A lone arginine stands on a β-strand of this target, in a site otherwise lined with acidic side chains and a few hydrophobic ones. The target is a DUF2283 domain-containing protein from Methanomassiliicoccales, possibly just one domain of it, and the binder is a nanobody of 125 residues. All structures and effects on binding described here were computed, not measured.

Target sequence: MDIVEGIVKKRLEALRSRGDGSSYEDDHMETECGTRGLIRITDRQGEVVGLEFIEPEDLWFDPDAVEEYAETLEDGISVTVIVPDEERLRAEATLREEVGREVKVLSYSEIGKLS

Starting nanobody: QVQLVESGGGSVQAGGSLRLSCAASGTISKLYSVGWFRQAPGKEREGVAALITHSGTTYYADSVKGRFTVSLDNAKNTVYLQMNSLKPEDTALYYCAAMRFAIAVGINPNYFKYWGQGTQVTVSA

Here is the predicted structure of the unmutated complex.
């Protein structure tokens, strides 16, 4: 199990503890730059309301990833990008400029944060 | 961007079969989801079937479950819709559509951003 898979599992545990009627579905996507994790958040009505991207080192910086975050926000779906602790500050600054201020950035050690 | 071309439409008697094909300009498995949609005259476009390319997970409208199968052939860079036990109600213009990013799953047409021109399927009684 790689580190991203472990982070996804711990993040799912935290999200599921909310008790708000949402459902959570995880996925893993192999890329040329590594495996990325995805969590899709669906409300009680069955609408997708959030995506959480668990990114290996540097993948959040890839132009295709940046475009994905932006397009997701444009569709009215919240975006949280979870990156290695060392990249947290740089990722937040960069993604706020490239994607928009609505994007949320967490580090691997912050995955217990629900708000 | 992403260009999609459908083929395989035609006329068939009720109970018959057709296979639709969807080819993409780029590598089709790099799209998150590819789906099939249809529109009959005077009706709204509706989802028929969709496939998540990296996992093979599939979704179907209730009206086609057990009769239609969506599949991906990576070697041919093509998504197929195998339609068996066709009924006159299946008569429609069939579209291939793609979702580039992992925004959603299922067959809701609002999440699919890239669309082909459509291929006509006509099922006679």
């Amino acid at each position: 199990m790689d580190i991203v898979e472990g982070i996804v599992k711990k993040r799912l545990e935290a999200l599921r503890s909310r008790g708000d009627g949402s459902s959570y579905e995880d996925d893993h996507m192999e890329t040329e730059c590594g495996t990325r994790g995805l969590i899709r958040i669906t409300d009680r009505q069955g609408e997708v309301v959030g995506l959480e991207f668990i990114e290996p080192e540097d993948l959040w910086f890839d132009p295709d990833a940046v475009e994905e975050y932006a397009e997701t926000l444009e569709d009215g779906i919240s975006v949280t990008v979870i990156v290695p602790d060392e990249e947290r500050l740089r990722a937040e600054a960069t993604l706020r400029e490239e994607v928009g201020r609505e994007v949320k950035v967490l580090s691997y050690s912050e995955i217990g944060k629900l708000s | 961007q992403v260009q999609l071309v459908e083929s395989g439409g035609g006329s068939v008697q009720a109970g018959g079969s057709l296979r639709l094909s969807c080819a993409a300009s780029g590598t089709i498995s790099k799209l998150y989801s590819v789906g099939w949609f249809r529109q009959a005259p005077g009706k709204e476009r509706e989802g028929v079937a969709a496939l998540i390319t990296h996992s093979g997970t599939t979704y179907y409208a209730d009206s086609v479950k057990g009769r239609f199968t969506v599949s991906l052939d990576n070697a041919k860079n093509t998504v197929y819709l195998q339609m068996n036990s066709l009924k006159p109600e299946d008569t429609a213009l069939y579209y291939c559509a793609a979702m580039r990013f992992a925004i959603a799953v299922g067959i809701n047409p609002n999440y699919f951003k890239y669309w082909g021109q459509g291929t006509q399927v006509t099922v006679s009684a």

Numbering runs sequentially along each chain, without an antibody scheme. At the start, the binder's Tyr32 and His54 met the target's strands around Asp27, Met29 and that arginine, Arg40. The third binding loop, CDR3, reached from the strands to an acidic helical face running from Asp64 to Asp75. Each mutant was built on the baseline, the best design up to that point, and compared with it.

## Y32T and Y111D

Combining Y32T in CDR1 with Y111D in CDR3 gave a large predicted loss. Tyr32 had hydrogen-bonded to the target's Asp27 and Arg40 while resting against Met29, and Tyr111 had only grazed Glu47, Val48 and Ile77. The mutant could not be placed reliably on the target. Threonine is probably too short to do the tyrosine's job, and aspartate brought negative charge to an acidic surface. Either could have been responsible.

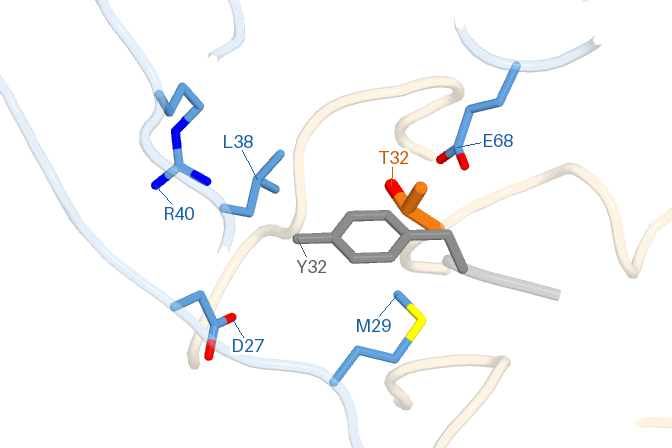
Y32T, with the old side chain in gray, the new one in orange, and the target's Asp27, Met29, Leu38, Arg40 and Glu68 in blue. Each close-up shows one of several predicted models, with close polar atoms joined by dashes; the text goes by what most predictions agree on, which may be fewer bonds.

## A104P

With the single CDR3 swap A104P, predicted binding was reduced. Ala104 had made only slight contact with the target's Arg40 and Val48, yet the proline mutant had no dependable pose. Proline restricts backbone angles and lacks an amide hydrogen, so it may have disturbed the loop's shape. A residue can matter even when it contributes little contact.

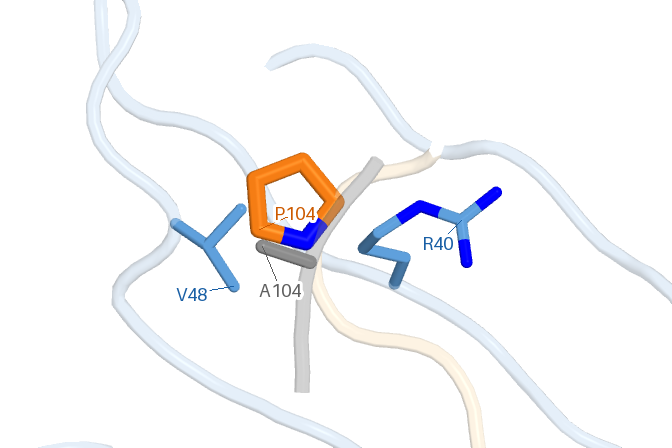
A104P beside the target's Arg40 and Val48.

## A104L and V105D

The neighbouring CDR3 swaps A104L and V105D came out far behind in the prediction. Both original residues had lightly brushed the target, Ala104 at Arg40 and Val48, and Val105 at Glu25 and Arg40. Again no trustworthy complex emerged. Leucine may have needed more room than was available. Aspartate could in principle have paired with Arg40, but it might equally have been repelled by Glu25.

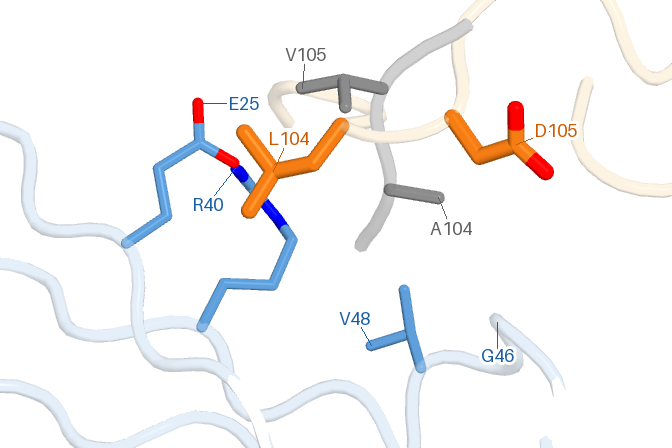
A104L and V105D, laid onto the baseline's pose, with the target's Glu25, Arg40, Gly46 and Val48.

## A104Y and K113I

A104Y with K113I, both in CDR3, was expected to reduce affinity sharply. The first put a large ring near the target's Arg40 and Val48, and the second removed the lysine that had formed a salt bridge with Asp75. The model settled on no convincing pose. Every replacement for Ala104 had been larger and had fared poorly, suggesting a tight spot in the loop, although only proline was tested alone.

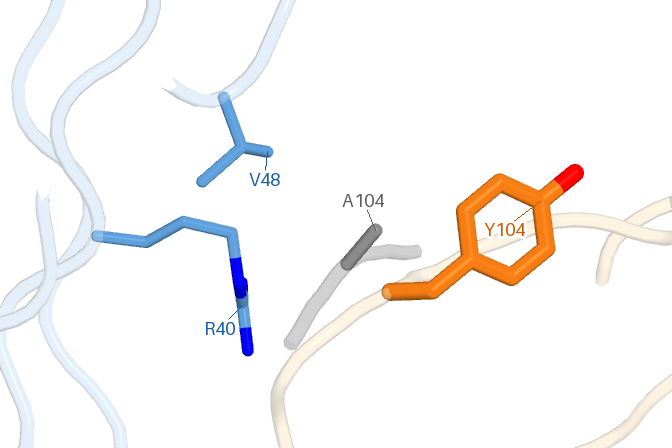
A104Y next to the target's Arg40 and Val48.

## F101W

F101W, in CDR3, produced a predicted gain. Phe101 had lain against the target's Glu67, Glu68 and Glu71. Tryptophan kept that packing and added a hydrogen bond to Glu71. Glutamates offer methylene groups for a ring to rest on as well as carboxylates that accept hydrogen bonds. The indole, with its broad face and NH donor, can use both, which plausibly explains the gain. Trp101 entered the baseline.

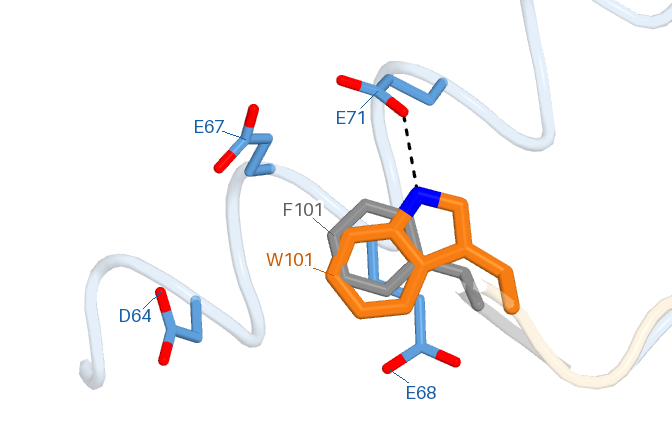
F101W against the target's Asp64, Glu67, Glu68 and Glu71.

## I103K and Y111R

The mutant carrying I103K and Y111R, both in CDR3, outperformed the baseline in silico. Ile103 had packed against the target's Ile77. Lys103 instead lay along Asp75, formed a salt bridge with it and hydrogen-bonded to the backbone of Glu71. Where Tyr111 had scarcely reached the target, Arg111 bonded to the backbone of Val48, paired with Asp75 and packed against Ile77.

Other binder residues adjusted. Lys113 switched from Asp75 to Glu71 and Val105 settled against Arg40, while His54 left Met29 and Ala102 lost its backbone bond to Arg40. Long, positive side chains seemed to suit this mix of carboxylates and backbone oxygens, though the credit could not be divided. Both swaps were carried forward.

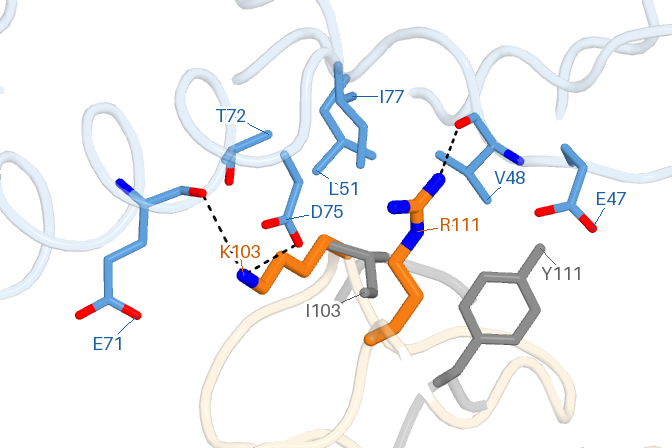
I103K and Y111R among the target's Glu47, Val48, Glu71, Asp75 and Ile77.

## Y32W and R100T

Predicted binding fell steeply with Y32W in CDR1 and R100T in CDR3. Trp32 packed against the target's Asp27, Met29 and Leu38, but the tyrosine's hydrogen bonds to Asp27 and Arg40 were gone. Thr100 merely grazed Met29, whereas Arg100 had formed a salt bridge with Asp64. A tyrosine hydroxyl can both donate and accept hydrogen bonds, while an indole NH only donates. The added packing apparently did not repay the lost polar contacts.

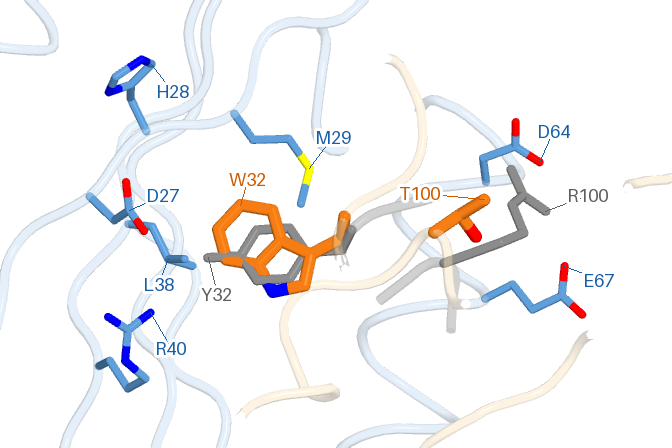
Y32W and R100T with the target's Asp27, Met29, Leu38, Arg40, Asp64 and Glu67.

## W101Y and R111H

The CDR3 pair W101Y and R111H underperformed in silico. The pose shifted, and Tyr101 sat farther along the target's helix, near Leu51, Thr72 and Ile77, hydrogen-bonding to Asp75 where tryptophan had bonded to Glu71. His111, shorter than arginine and mostly uncharged, kept no stable contact with Val48, Asp75 or Ile77.

The binder's Lys30 took Asp64 from Arg100, which moved to Glu71, and Ala102 lost its backbone bond to Glu68. The new contacts seemingly fell short of those they replaced, but the shift could not be traced to one swap.

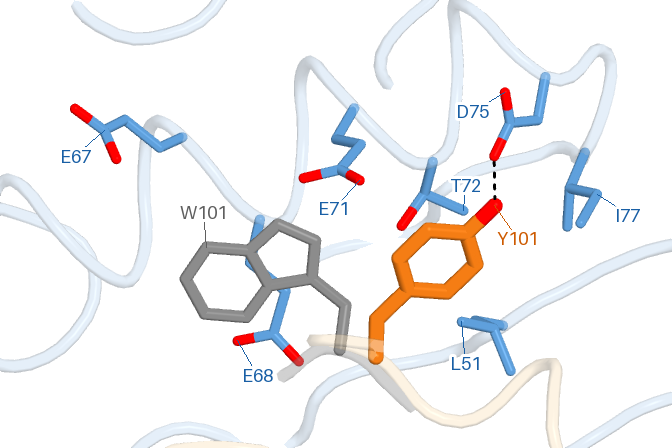
W101Y with the target's Leu51, Glu68, Glu71, Thr72, Asp75 and Ile77.

## Y32R and Y59K

A large predicted loss followed Y32R in CDR1 and Y59K in CDR2. Tyr32 had linked the target's Asp27 and Arg40, and Tyr59 had just brushed Arg40. The mutant yielded no reliable pose. Both swaps introduced positive charge near that arginine, so repulsion was a possible cause, even on an acidic target. Loss of the tyrosine's ring and hydroxyl was another, shared with the earlier threonine mutant.

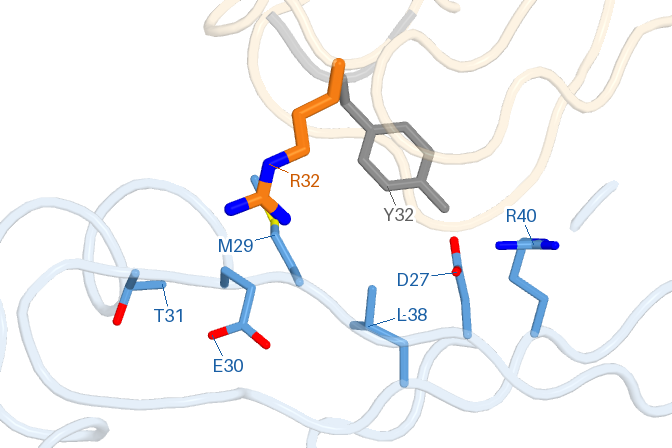
Y32R, laid onto the baseline's pose, near the target's Asp27, Met29, Leu38 and Arg40.

## R100K and A102D

R100K together with A102D, both in CDR3, left predicted binding greatly reduced. Arg100 had paired with the target's Asp64, and Ala102 had nestled against Leu38 with its backbone bonded to Glu68. The mutant's placement was too uncertain to read contacts from. Lysine preserved the charge, whereas aspartate put a carboxylate beside a leucine and a glutamate. That made A102D the likelier culprit on chemical grounds, though it was never isolated.

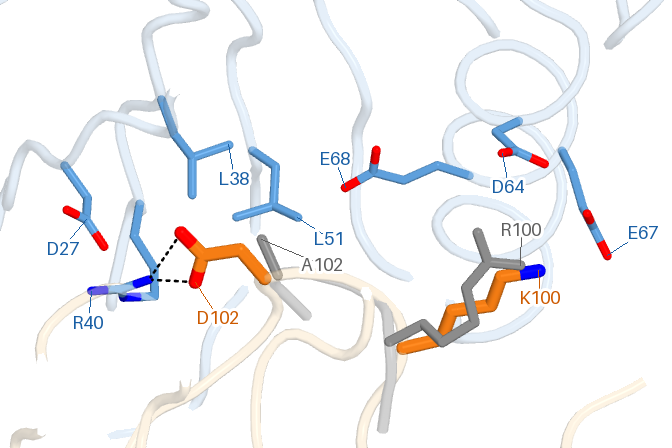
A102D and R100K with the target's Leu38, Arg40, Leu51, Asp64, Glu67 and Glu68.

## R100T

On its own, the CDR3 swap R100T came out behind in the prediction. The short, neutral threonine gave up the salt bridge to the target's Asp64 and made only glancing contact with Met29. The binder's Lys113 also lost its pairing with Glu71. The same swap had done much worse alongside Y32W on this baseline, which implied that replacing Tyr32 carried a cost of its own.

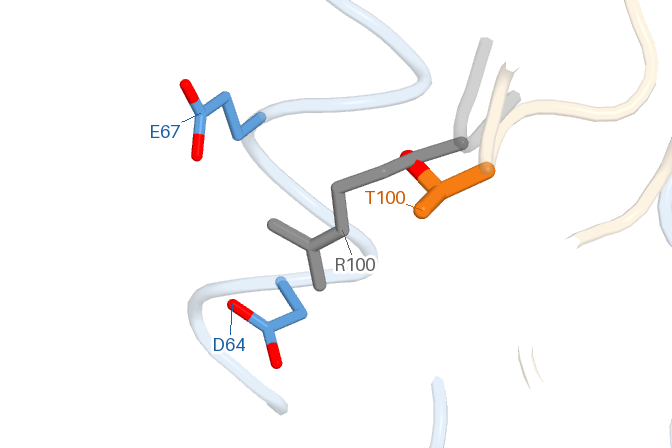
R100T near the target's Asp64 and Glu67.

## Y59I and V105F

Predicted binding was improved by Y59I in CDR2 with V105F in CDR3. Ile59 made no lasting contact, giving up the tyrosine's faint touch on the target's Arg40. Phe105 packed against Arg40, as valine had, but an aromatic face can also interact favorably with a guanidinium group. That offered a reasonable explanation, although an indirect effect of Ile59 remained possible.

Elsewhere, the binder's His54 gained packing against Asp27 and Asn108 against Glu47, while Lys113 let go of Glu71. Both swaps joined the baseline.

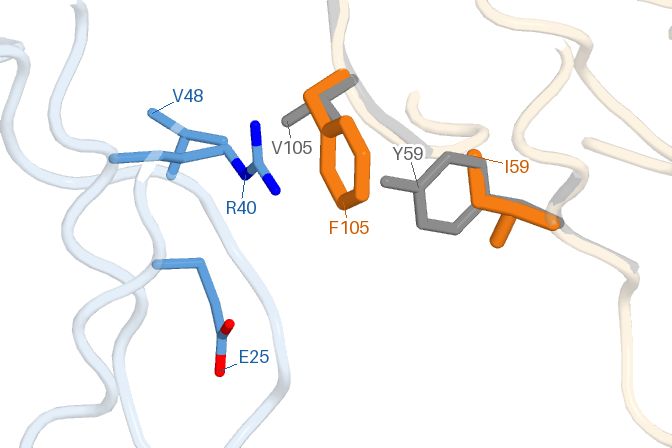
V105F and Y59I with the target's Glu25, Arg40 and Val48.

## R100N and R111M

Two CDR3 swaps, R100N and R111M, together brought a predicted loss. Asn100 found no steady partner in place of the target's Asp64. Met111 still packed against Ile77 but could not make arginine's hydrogen bond to the Val48 backbone. The binder's Lys103 also lost its bond to the Glu71 backbone, and Asn108 came away from Glu47. Hydrophobic contact probably supplied only part of what these arginines had offered.

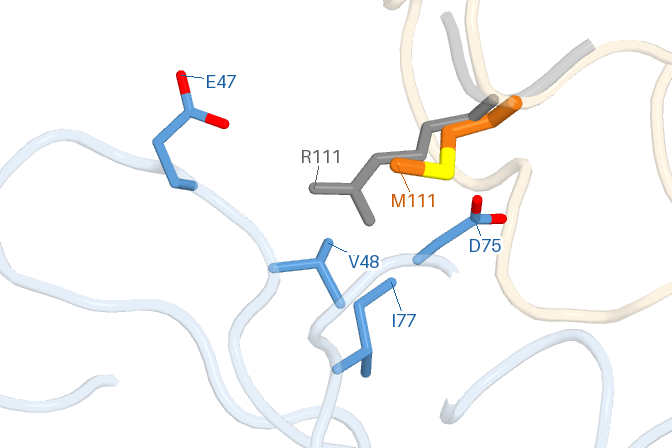
R111M beside the target's Glu47, Val48, Asp75 and Ile77.

## K103F and R111T

The CDR3 mutant with K103F and R111T badly underperformed in silico. Lys103 had held the target's Asp75 and the Glu71 backbone, and Arg111 had engaged Val48 and Ile77. No credible pose remained. Phenylalanine has no side-chain donor, threonine has little reach, and neither is charged, so the loop had probably lost its hold on this end of the site.

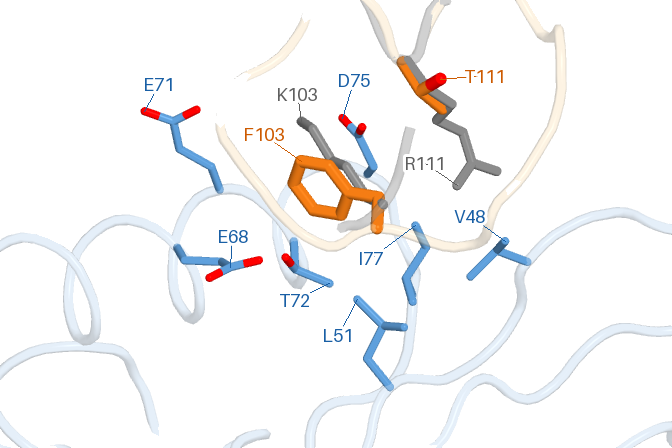
K103F and R111T, laid onto the baseline's pose, with the target's Val48, Glu71, Asp75 and Ile77.

## H54Y and W101D

H54Y in CDR2 and W101D in CDR3 were expected to reduce affinity substantially. His54 had hydrogen-bonded to the target's Asp27 and the backbone of His28, whereas Tyr54 only packed against His28, Met29 and Glu30. Asp101 gave up most of tryptophan's packing, along with its hydrogen bond, and placed a negative charge close to Glu68 and Glu71. The binder's Arg100 gained a salt bridge to Glu67, but Lys103 lost its bond to the Glu71 backbone. Repulsion and lost hydrogen bonds may both have contributed.

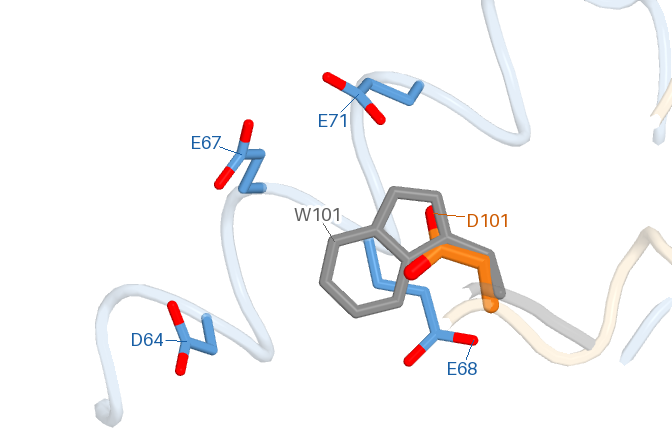
W101D among the target's Asp64, Glu67, Glu68 and Glu71.

## K103L and F105V

K103L with F105V, both in CDR3, finished far behind in the prediction. Leu103 packed against the target's Thr72 and Ile77, without lysine's links to Asp75 and the Glu71 backbone. Val105 still touched Arg40, though with no aromatic face. The binder's Arg100 and Arg111 picked up salt bridges to Glu67 and Glu47, while His54, Trp101 and Asn108 each gave up some contact. Both swaps returned to the kind of side chain found at the start, and the result was consistent with lysine and phenylalanine being better fits, without separating their effects.

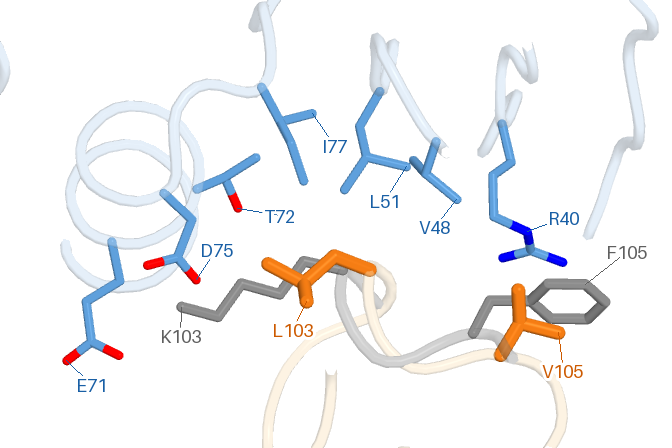
K103L and F105V with the target's Arg40, Val48, Glu71, Thr72, Asp75 and Ile77.

## What this target wants

The best design overall carried Y59I, F101W, I103K, V105F and Y111R. It came out far ahead of the starting nanobody in the prediction, with a confidently modelled interface.

Final nanobody: QVQLVESGGGSVQAGGSLRLSCAASGTISKLYSVGWFRQAPGKEREGVAALITHSGTTIYADSVKGRFTVSLDNAKNTVYLQMNSLKPEDTALYYCAAMRWAKAFGINPNRFKYWGQGTQVTVSA

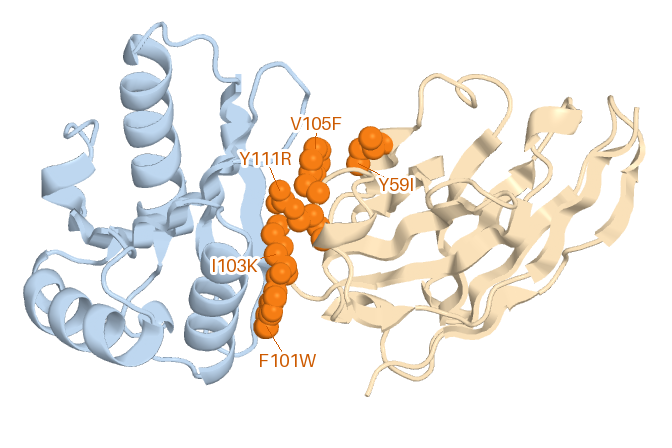
The final complex, with the target in pale blue, the binder in pale orange and the side chains that differ from the start as orange spheres.

Along the target's acidic helix, the predictions favored long, positive side chains flanking a broad ring with a hydrogen-bond donor: the binder's Arg100 for Asp64, Trp101 over the glutamates and Lys103 for Asp75. Arg111 combined a donor for the Val48 backbone with packing against Ile77, and Asn108 engaged Glu47. On the strands, the preferred binder residues were Tyr32 linking Asp27 to Arg40, His54 bonding to Asp27 and His28, and Phe105 against Arg40. Small alanines suited binder positions 102 and 104. Only the effects of F101W, A104P and R100T were tested singly, so the other preferences are less certain.

The predictions argued against adding aspartate to CDR3, placing proline or bulky residues at 104, replacing Tyr32, or trading the positive side chains at 100, 103 and 111 for neutral ones. Positive charge belonged to the favored designs where it met the target's carboxylates and backbone oxygens, while around Arg40 they used uncharged aromatic rings.